Editing a minibinder against arsenate reductase

The target was arsenate reductase from Campylobacterales: MKLYGIINCGSVKKAMNFLDSRHIKYEFIDLKKQPPHIDKITSWVKKAGVDVVLNTKGMTYKKLSLAKENLTQEQKIQKMSEFPLLIKRPVIEYNENLIIGFDEIHYQNIFG

The starting minibinder was: QDEEYDEFLDRVLTRFPRRIKREGADPERRREIGREIVAQEAARNPDNREVRRNREEVLEDLLEDFADQ

Backbone model:
């Protein structure tokens, strides 16, 4: 199981604490130090949808003024490859499944 | 469309770089500055759900975006 995020992010800390408390093993991948290749981001978007993967509520989206642009899905994928902080956190890859963001109830249903 | 949340982000993004240029030489000081600014701007709209839901992550994104500046 792989968990992508930024170590100091509140939602990532909550996810790691949840998994650690249940002794669930995972590999942590730092989105800035090991930015995902565009092929990986593309696979996430195909599985979950671009609106699920793209963080439109964050500071990076605002800083880049992306709300003023009429970006296609492919352009959004390209932006996320260039600016990994545009990716919602955490991203968990688990048994061909993709889990995006932290929701305690959702995590209880999956990991249980 | 949440104009209050958009304004919150605008004000934080305006104030933070100016403050760290003057006062924010080290990471702990930058975090203190970020917390202060985010808290002050969030207080302008204390009942706004998007501000409440996102303010912690906004702070962490802010610190990460400006880490090299």
């Amino acid at each position: 199981m792989k968990l992508y995020g930024i170590i100091n992010c509140g939602s990532v800390k909550k996810a790691m604490n949840f998994l650690d408390s249940r002794h669930i093993k995972y590999e942590f991948i730092d989105l800035k130090k090991q930015p995902p290749h565009i092929d990986k981001i593309t696979s996430w978007v195909k599985k979950a949808g671009v609106d699920v993967v793209l963080n439109t509520k964050g500071m990076t989206y605002k800083k880049l003024s992306l709300a003023k642009e009429n970006l296609t899905q492919e352009q959004k994928i390209q932006k996320m490859s260039e600016f990994p902080l545009l990716i919602k956190r955490p991203v968990i890859e688990y048994n061909e499944n993709l889990i995006i963001g932290f929701d305690e109830i959702h995590y209880q249903n999956i990991f249980g | 469309q949440d104009e209050e949340y958009d304004e919150f982000l605008d004000r934080v993004l305006t104030r933070f770089p100016r403050r760290i240029k003057r006062e924010g030489a080290d990471p702990e000081r930058r975090r203190e500055i970020g917390r202060e600014i985010v808290a002050q701007e969030a207080a302008r709209n204390p009942d706004n759900r998007e501000v409440r839901r996102n303010r912690e992550e906004v702070l962490e994104d802010l610190l990460e975006d400006f880490a090299d500046q």

Every structure and binding outcome here is a prediction from a modeled interface, not a measurement.

1. Glu56Asp ranked level with the starting design, which remained the running best. Binder Glu56, on helix 3, had only grazed target Gly10, and the shorter aspartate made no lasting contact with the target. The edit kept the negative charge and gave up very little, which probably explains why it was predicted to be harmless.

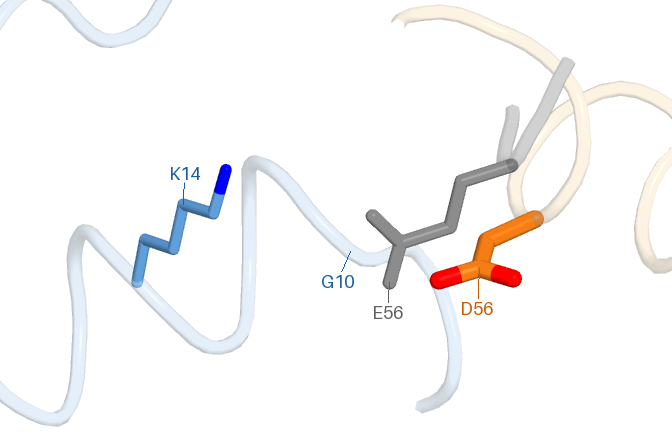
Glu56Asp near target Gly10 and Lys14, with the old side chain in gray, the new one in orange and the target's residues in blue. Here and below, any dashes link polar atoms that lie close in one sampled model; a bond that most other predictions lack is treated as absent in the text.

2. Glu56Lys/Gln69Glu ranked lower than the running best and was dropped. Binder Glu56 had brushed target Gly10, and Gln69, at the end of the binder chain, had brushed target Lys63; neither replacement held a contact. Such faint contacts hardly explain the decline. A positive charge at binder position 56 may have been unwelcome near target Lys14, but the two edits were not separated.

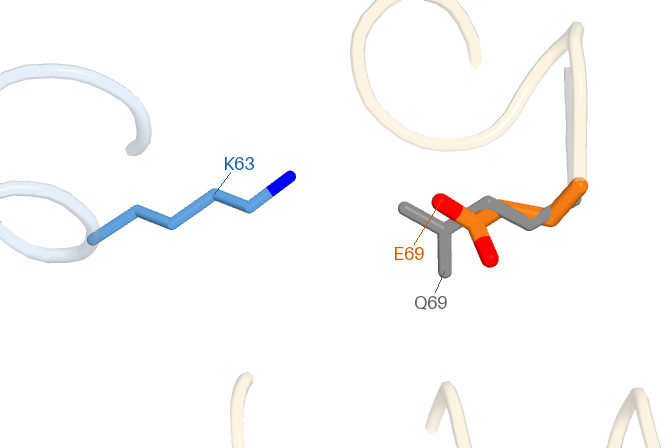
The Gln69Glu edit beside target Lys63.

3. With Tyr5Phe/Asp6Ile, computed binding went down sharply, and the pair was discarded. On binder helix 1, Tyr5 had rested against target Lys57 and hydrogen-bonded to its backbone, while Asp6 had formed a salt bridge with target Lys62. The variant could not be placed reliably on the target, so its contacts were unknown. Phenylalanine lacks the hydroxyl and isoleucine lacks the charge, and either loss could have mattered.

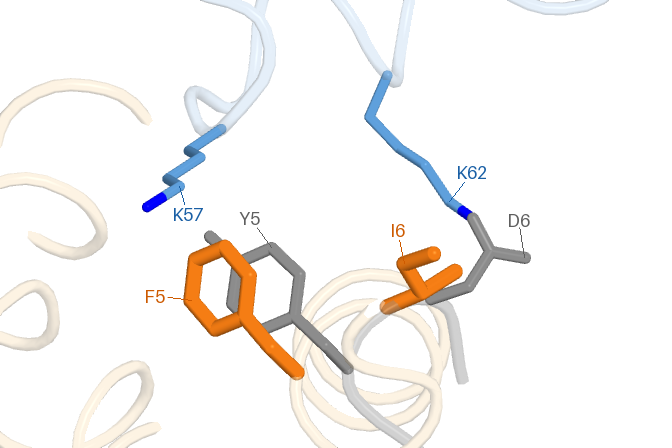
Tyr5Phe/Asp6Ile with target Lys57 and Lys62.

4. Glu60Gln was predicted to be harmless but brought no gain, so the starting design stayed. Binder Glu60, on helix 3, had lain against target loop residues Asn8 and Cys9, and glutamine kept the contact with Asn8. Swapping an acid for an amide of similar size mainly tests the charge, which apparently contributed little on a side chain of this length.

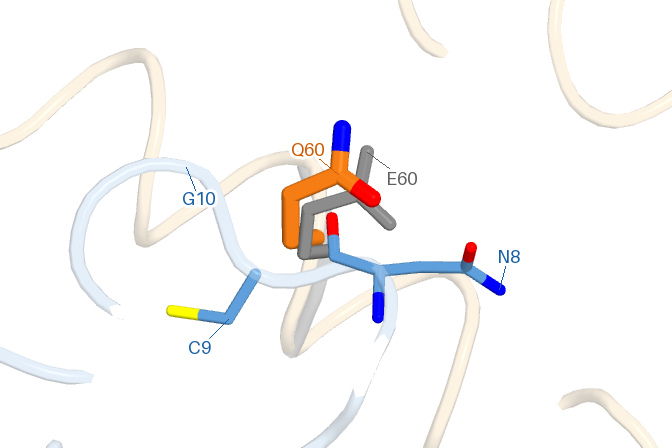
Glu60Gln next to target Asn8, Cys9 and Gly10.

5. Asp65Leu was expected to enhance affinity and became the running best. Binder Asp65, on helix 3, had hydrogen-bonded to target Thr60, whereas leucine nestled against target Met59, Thr60 and Lys63. Binder Asp61 also gained contact with target Met59 and a hydrogen bond to its backbone, and binder Glu57 settled against target Arg89. Methionine, the threonine methyl group and the lysine stem offer a largely nonpolar surface, and covering it was probably worth more than the lost hydrogen bond.

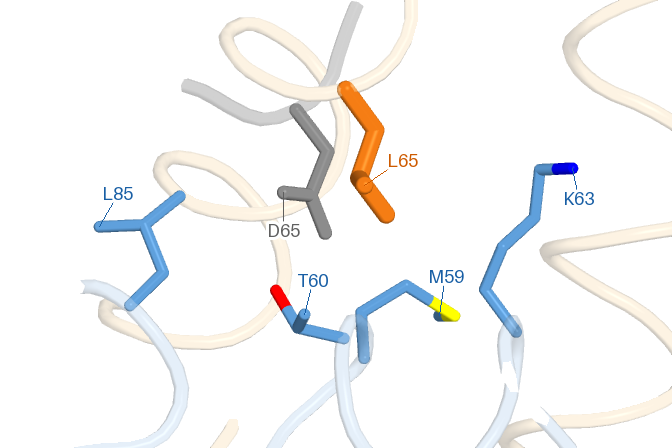
Asp65Leu among target Met59, Thr60, Lys63 and Leu85.

6. Gln40Glu/Glu57Asp left computed binding about where it was and was not kept. Binder position 40, on helix 2, had no stable target contact in either form. On helix 3, binder Glu57 had touched target Cys9 and Arg89 and formed a salt bridge with the latter. Aspartate instead hydrogen-bonded to target Ser11 and the Gly10 backbone, while binder Glu56 gained contact with that glycine. One set of polar interactions seems to have replaced another of similar value.

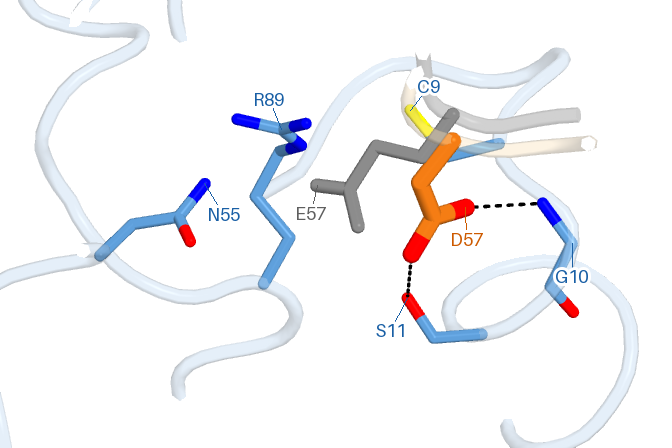
Glu57Asp with target Cys9, Gly10, Ser11 and Arg89.

7. Leu9Glu/Leu62Lys ranked far lower than the running best, so both leucines stayed. Binder Leu9, on helix 1, had pressed against target Met59 and Lys62, and binder Leu62 had met the same methionine from helix 3. No dependable bound arrangement emerged for the variant. Burying charges against a methionine costs them their contact with water, a likely reason for the drop, although each edit's share was unknown.

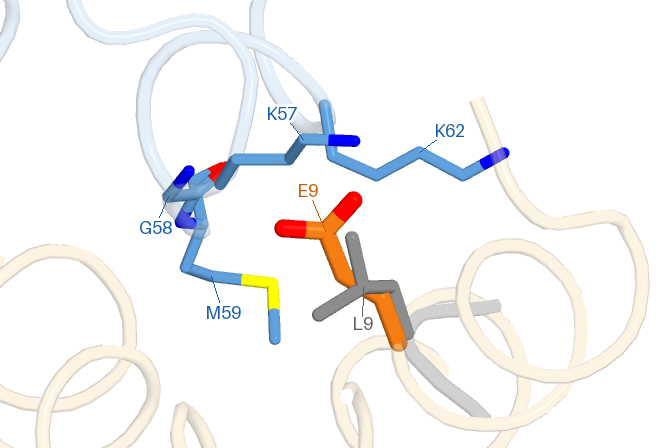
Leu9Glu, with the variant overlaid on the earlier design's pose, near target Lys57, Gly58, Met59 and Lys62.

8. Asp6Asn/Asp61Leu was expected to reduce affinity greatly and was rejected. Binder Asp6 had paired with target Lys62. Binder Asp61, on helix 3, had formed a salt bridge with target Arg89, and had both touched target Met59 and hydrogen-bonded to its backbone. The variant's position on the target was uncertain. Both edits removed an acid that faced a basic residue, and a leucine side chain cannot accept hydrogen bonds, so either or both may have been responsible.

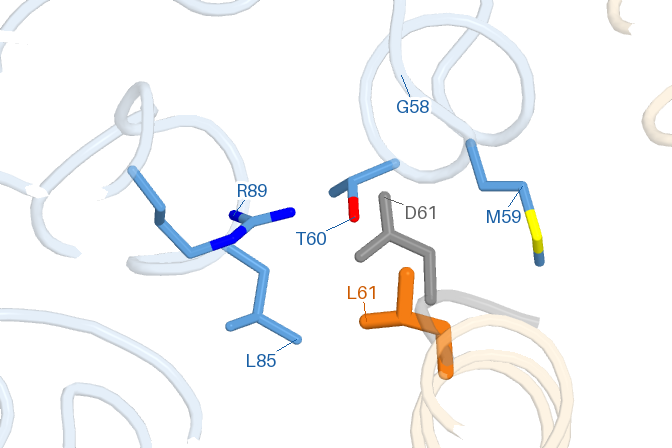
Asp61Leu surrounded by target Gly58, Met59, Thr60, Leu85 and Arg89.

9. Asp10Glu/Asp47Glu was expected neither to help nor to hurt, and the running best stood. Binder Asp10, on helix 1, had leaned on target Lys62 and formed a salt bridge with it; glutamate kept the contact without the bridge. Binder loop position 47 engaged the target neither before nor after. Binder Glu57 also lost its close fit against target Arg89, at no evident cost.

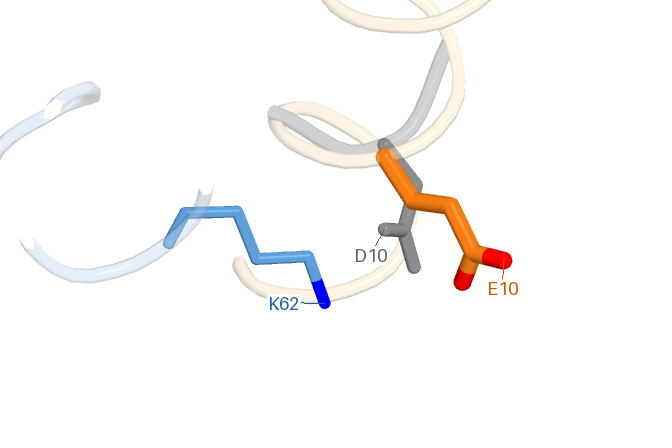
Asp10Glu beside target Lys62.

10. Pro17Val ranked about the same as the running best and was not adopted. Neither proline nor valine at this site on binder helix 1 made a persistent target contact, though binder Glu57 again eased away from target Arg89. Replacing a proline can alter the shape or stability of a helix, but any such effect did not show in predicted binding.

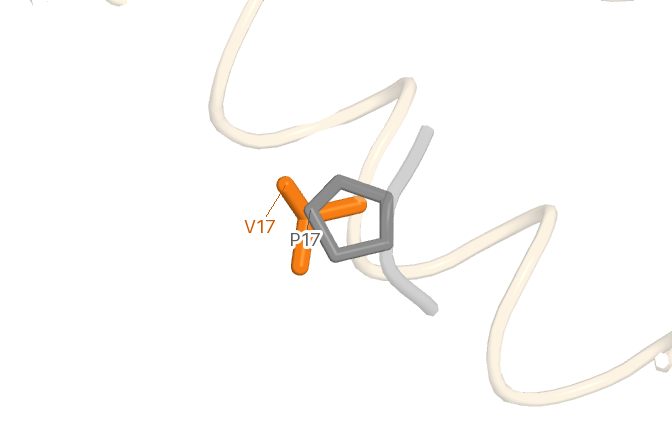
Pro17Val, with no target residue near enough to be drawn.

11. Asp61Tyr/Phe66Tyr was predicted to be very harmful and was set aside. Binder Asp61 had engaged target Met59 and Arg89, and binder Phe66, further along helix 3, had rested on target Lys63. The modeled complex was too uncertain to read new contacts from. This was another large drop involving a bulky, uncharged replacement for Asp61, which suggests that the site needs a small acid, although a second edit was present each time.

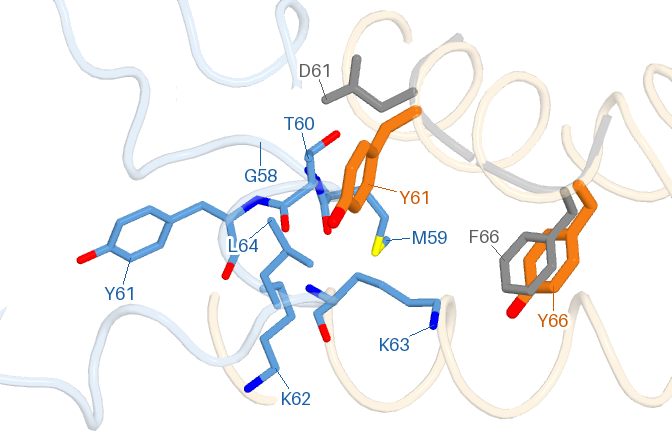
Asp61Tyr/Phe66Tyr, superimposed on the earlier design's pose, with target residues including Met59, Thr60, Lys62 and Lys63.

12. Asp10Ser/Glu60Arg sent computed binding down and was not carried forward. Binder Ser10 offered target Lys62 a hydrogen bond in place of a salt bridge. Binder Arg60 reached target Asn8 and Cys9, where the running best's glutamate had touched only Asn8, and binder Asp61 lost its hydrogen bond to the target Met59 backbone. The lost polar interactions, or a positive charge brought toward an already basic surface, may have outweighed the added contact.

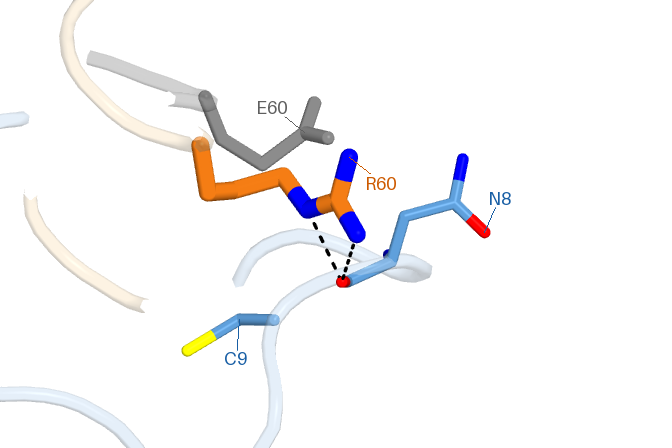
Glu60Arg alongside target Asn8 and Cys9.

13. Glu64Lys ranked far lower, leaving the running best unchanged. Binder Glu64, on helix 3, had lain against target Lys32 and Leu85 and formed a salt bridge with that lysine. The variant had no trustworthy placement on the target. Because this edit came alone, the loss could be assigned to it, and repulsion between the new lysine and target Lys32 was the likeliest cause.

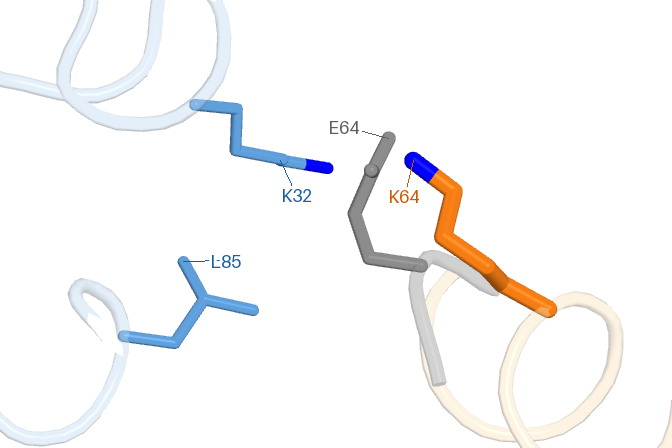
Glu64Lys with target Lys32 and Leu85.

14. For Glu64Gln/Phe66Leu, computed binding held steady, and neither edit was retained. Binder Gln64 lost the salt bridge but fitted against target Ile6, Lys32 and Leu85, with a backbone hydrogen bond to Lys32. Binder Leu66 gave up the phenylalanine's contact with target Lys63. Meanwhile, binder Glu60 reached target Ile6, and binder Asp68 formed its own salt bridge with target Lys32. Position 64 thus tolerated a neutral residue, perhaps because a neighboring acid took over the pairing.

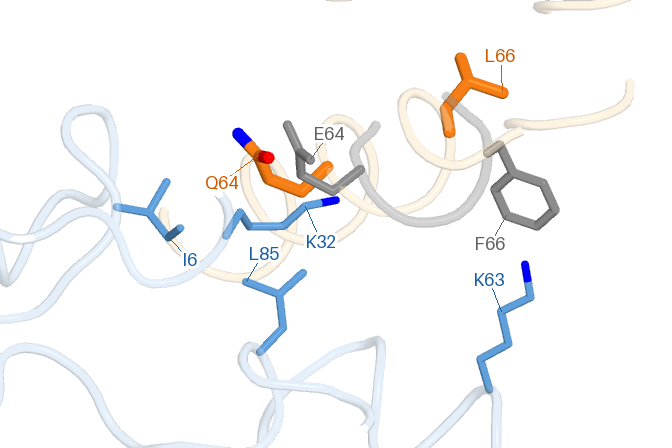
Glu64Gln/Phe66Leu with target Ile6, Lys32, Lys63 and Leu85.

15. Asp10Glu/Glu60Ser ranked higher, and both edits joined Asp65Leu in the running best. Binder Glu10 touched target Lys62 without the earlier salt bridge. Binder Glu60 had rested on target Asn8, while serine only skimmed Asn8, Cys9 and Gly10. The gains appeared nearby: binder Glu56 formed a salt bridge with target Lys14, and binder Glu57 traded its close fit on target Arg89 for hydrogen bonds to the target Ser11 side chain and backbone. Since Asp10Glu had been part of a neutral pair earlier, a smaller residue at position 60 may have let helix 3 seat better, but no variant isolated that edit.

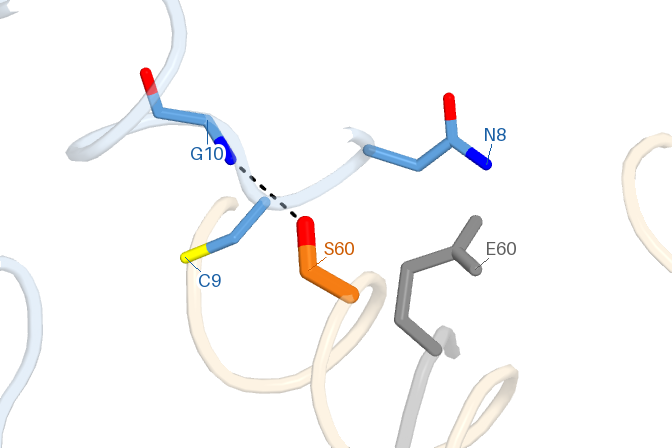
Glu60Ser near target Asn8, Cys9 and Gly10.

16. Pro46Ala/Ser60Asp was predicted to be helpful, and the pair was carried forward. Binder loop position 46 had no lasting target contact with either residue. Where serine had only skimmed the surface, binder Asp60 sat against target Cys9 and hydrogen-bonded to the backbone of target Gly10. Binder Leu9 also picked up contact with target Met59. A short carboxylate is well suited to accepting a hydrogen bond from a backbone amide, making Asp60 the more plausible contributor, though an indirect effect of Ala46 could not be excluded.

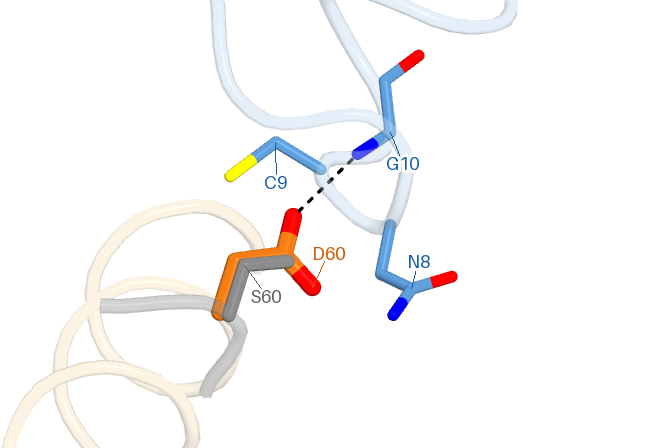
Ser60Asp beside target Asn8, Cys9 and Gly10.

17. Arg30Lys/Glu57Asp was expected to leave affinity essentially unchanged and was not taken up. Binder position 30, on helix 2, held no target contact as arginine or lysine. In the model of this running best, binder Glu57 only grazed target Ser11 and Arg89, and aspartate grazed Ser11 alone. Both edits preserved charge at sites with little apparent role in this interface.

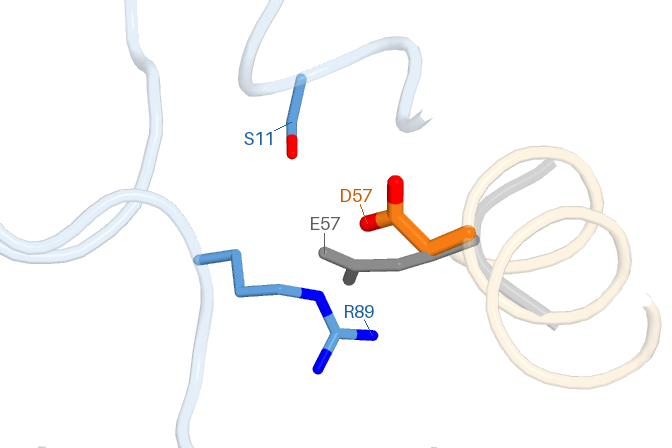
Glu57Asp with target Ser11 and Arg89.

The overall best was variant 16, which carried Asp10Glu/Pro46Ala/Glu60Asp/Asp65Leu relative to the starting design and ranked far higher in predicted binding. Its sequence was: QDEEYDEFLERVLTRFPRRIKREGADPERRREIGREIVAQEAARNADNREVRRNREEVLDDLLELFADQ

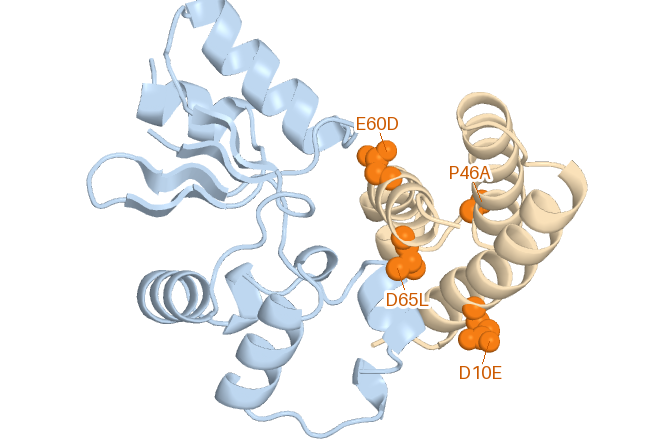
The whole final complex, with the target in pale blue, the binder in pale orange and the side chains that differ from the start as orange spheres.

For this target, the predictions favored a nonpolar patch ringed by acids. In the confidently modeled final interface, binder Leu9, Val12, Leu13, Leu62 and Leu65 gathered around target Met59. Leucine at position 65 was the only improvement traced to a single edit, while placing charges at positions 9 and 62 together was expected to hurt badly.

Around that patch, binder acids met the target's basic residues: Asp6 and Glu10 paired with target Lys62, Glu50 with target Lys57, Glu56 with target Lys14, Asp61 with target Arg89 and Glu64 with target Lys32. Binder Asp61 also hydrogen-bonded to target Met59 and Thr60, and binder Tyr5 to the backbone of target Lys57. At binder position 60, the higher-ranking designs carried a short polar side chain, with the best using aspartate to reach the target Gly10 backbone.

The predictions therefore favored keeping binder Tyr5, Asp6, Asp61 and the interface leucines, with an acid or a neutral amide at position 64. They argued directly against lysine at 64 and, on the less certain evidence of paired edits, against positive charges at 56 and 60 and bulky, uncharged residues at 61. Variants with edits away from the interface, at binder positions 17, 30, 40 and 47, brought no predicted gain.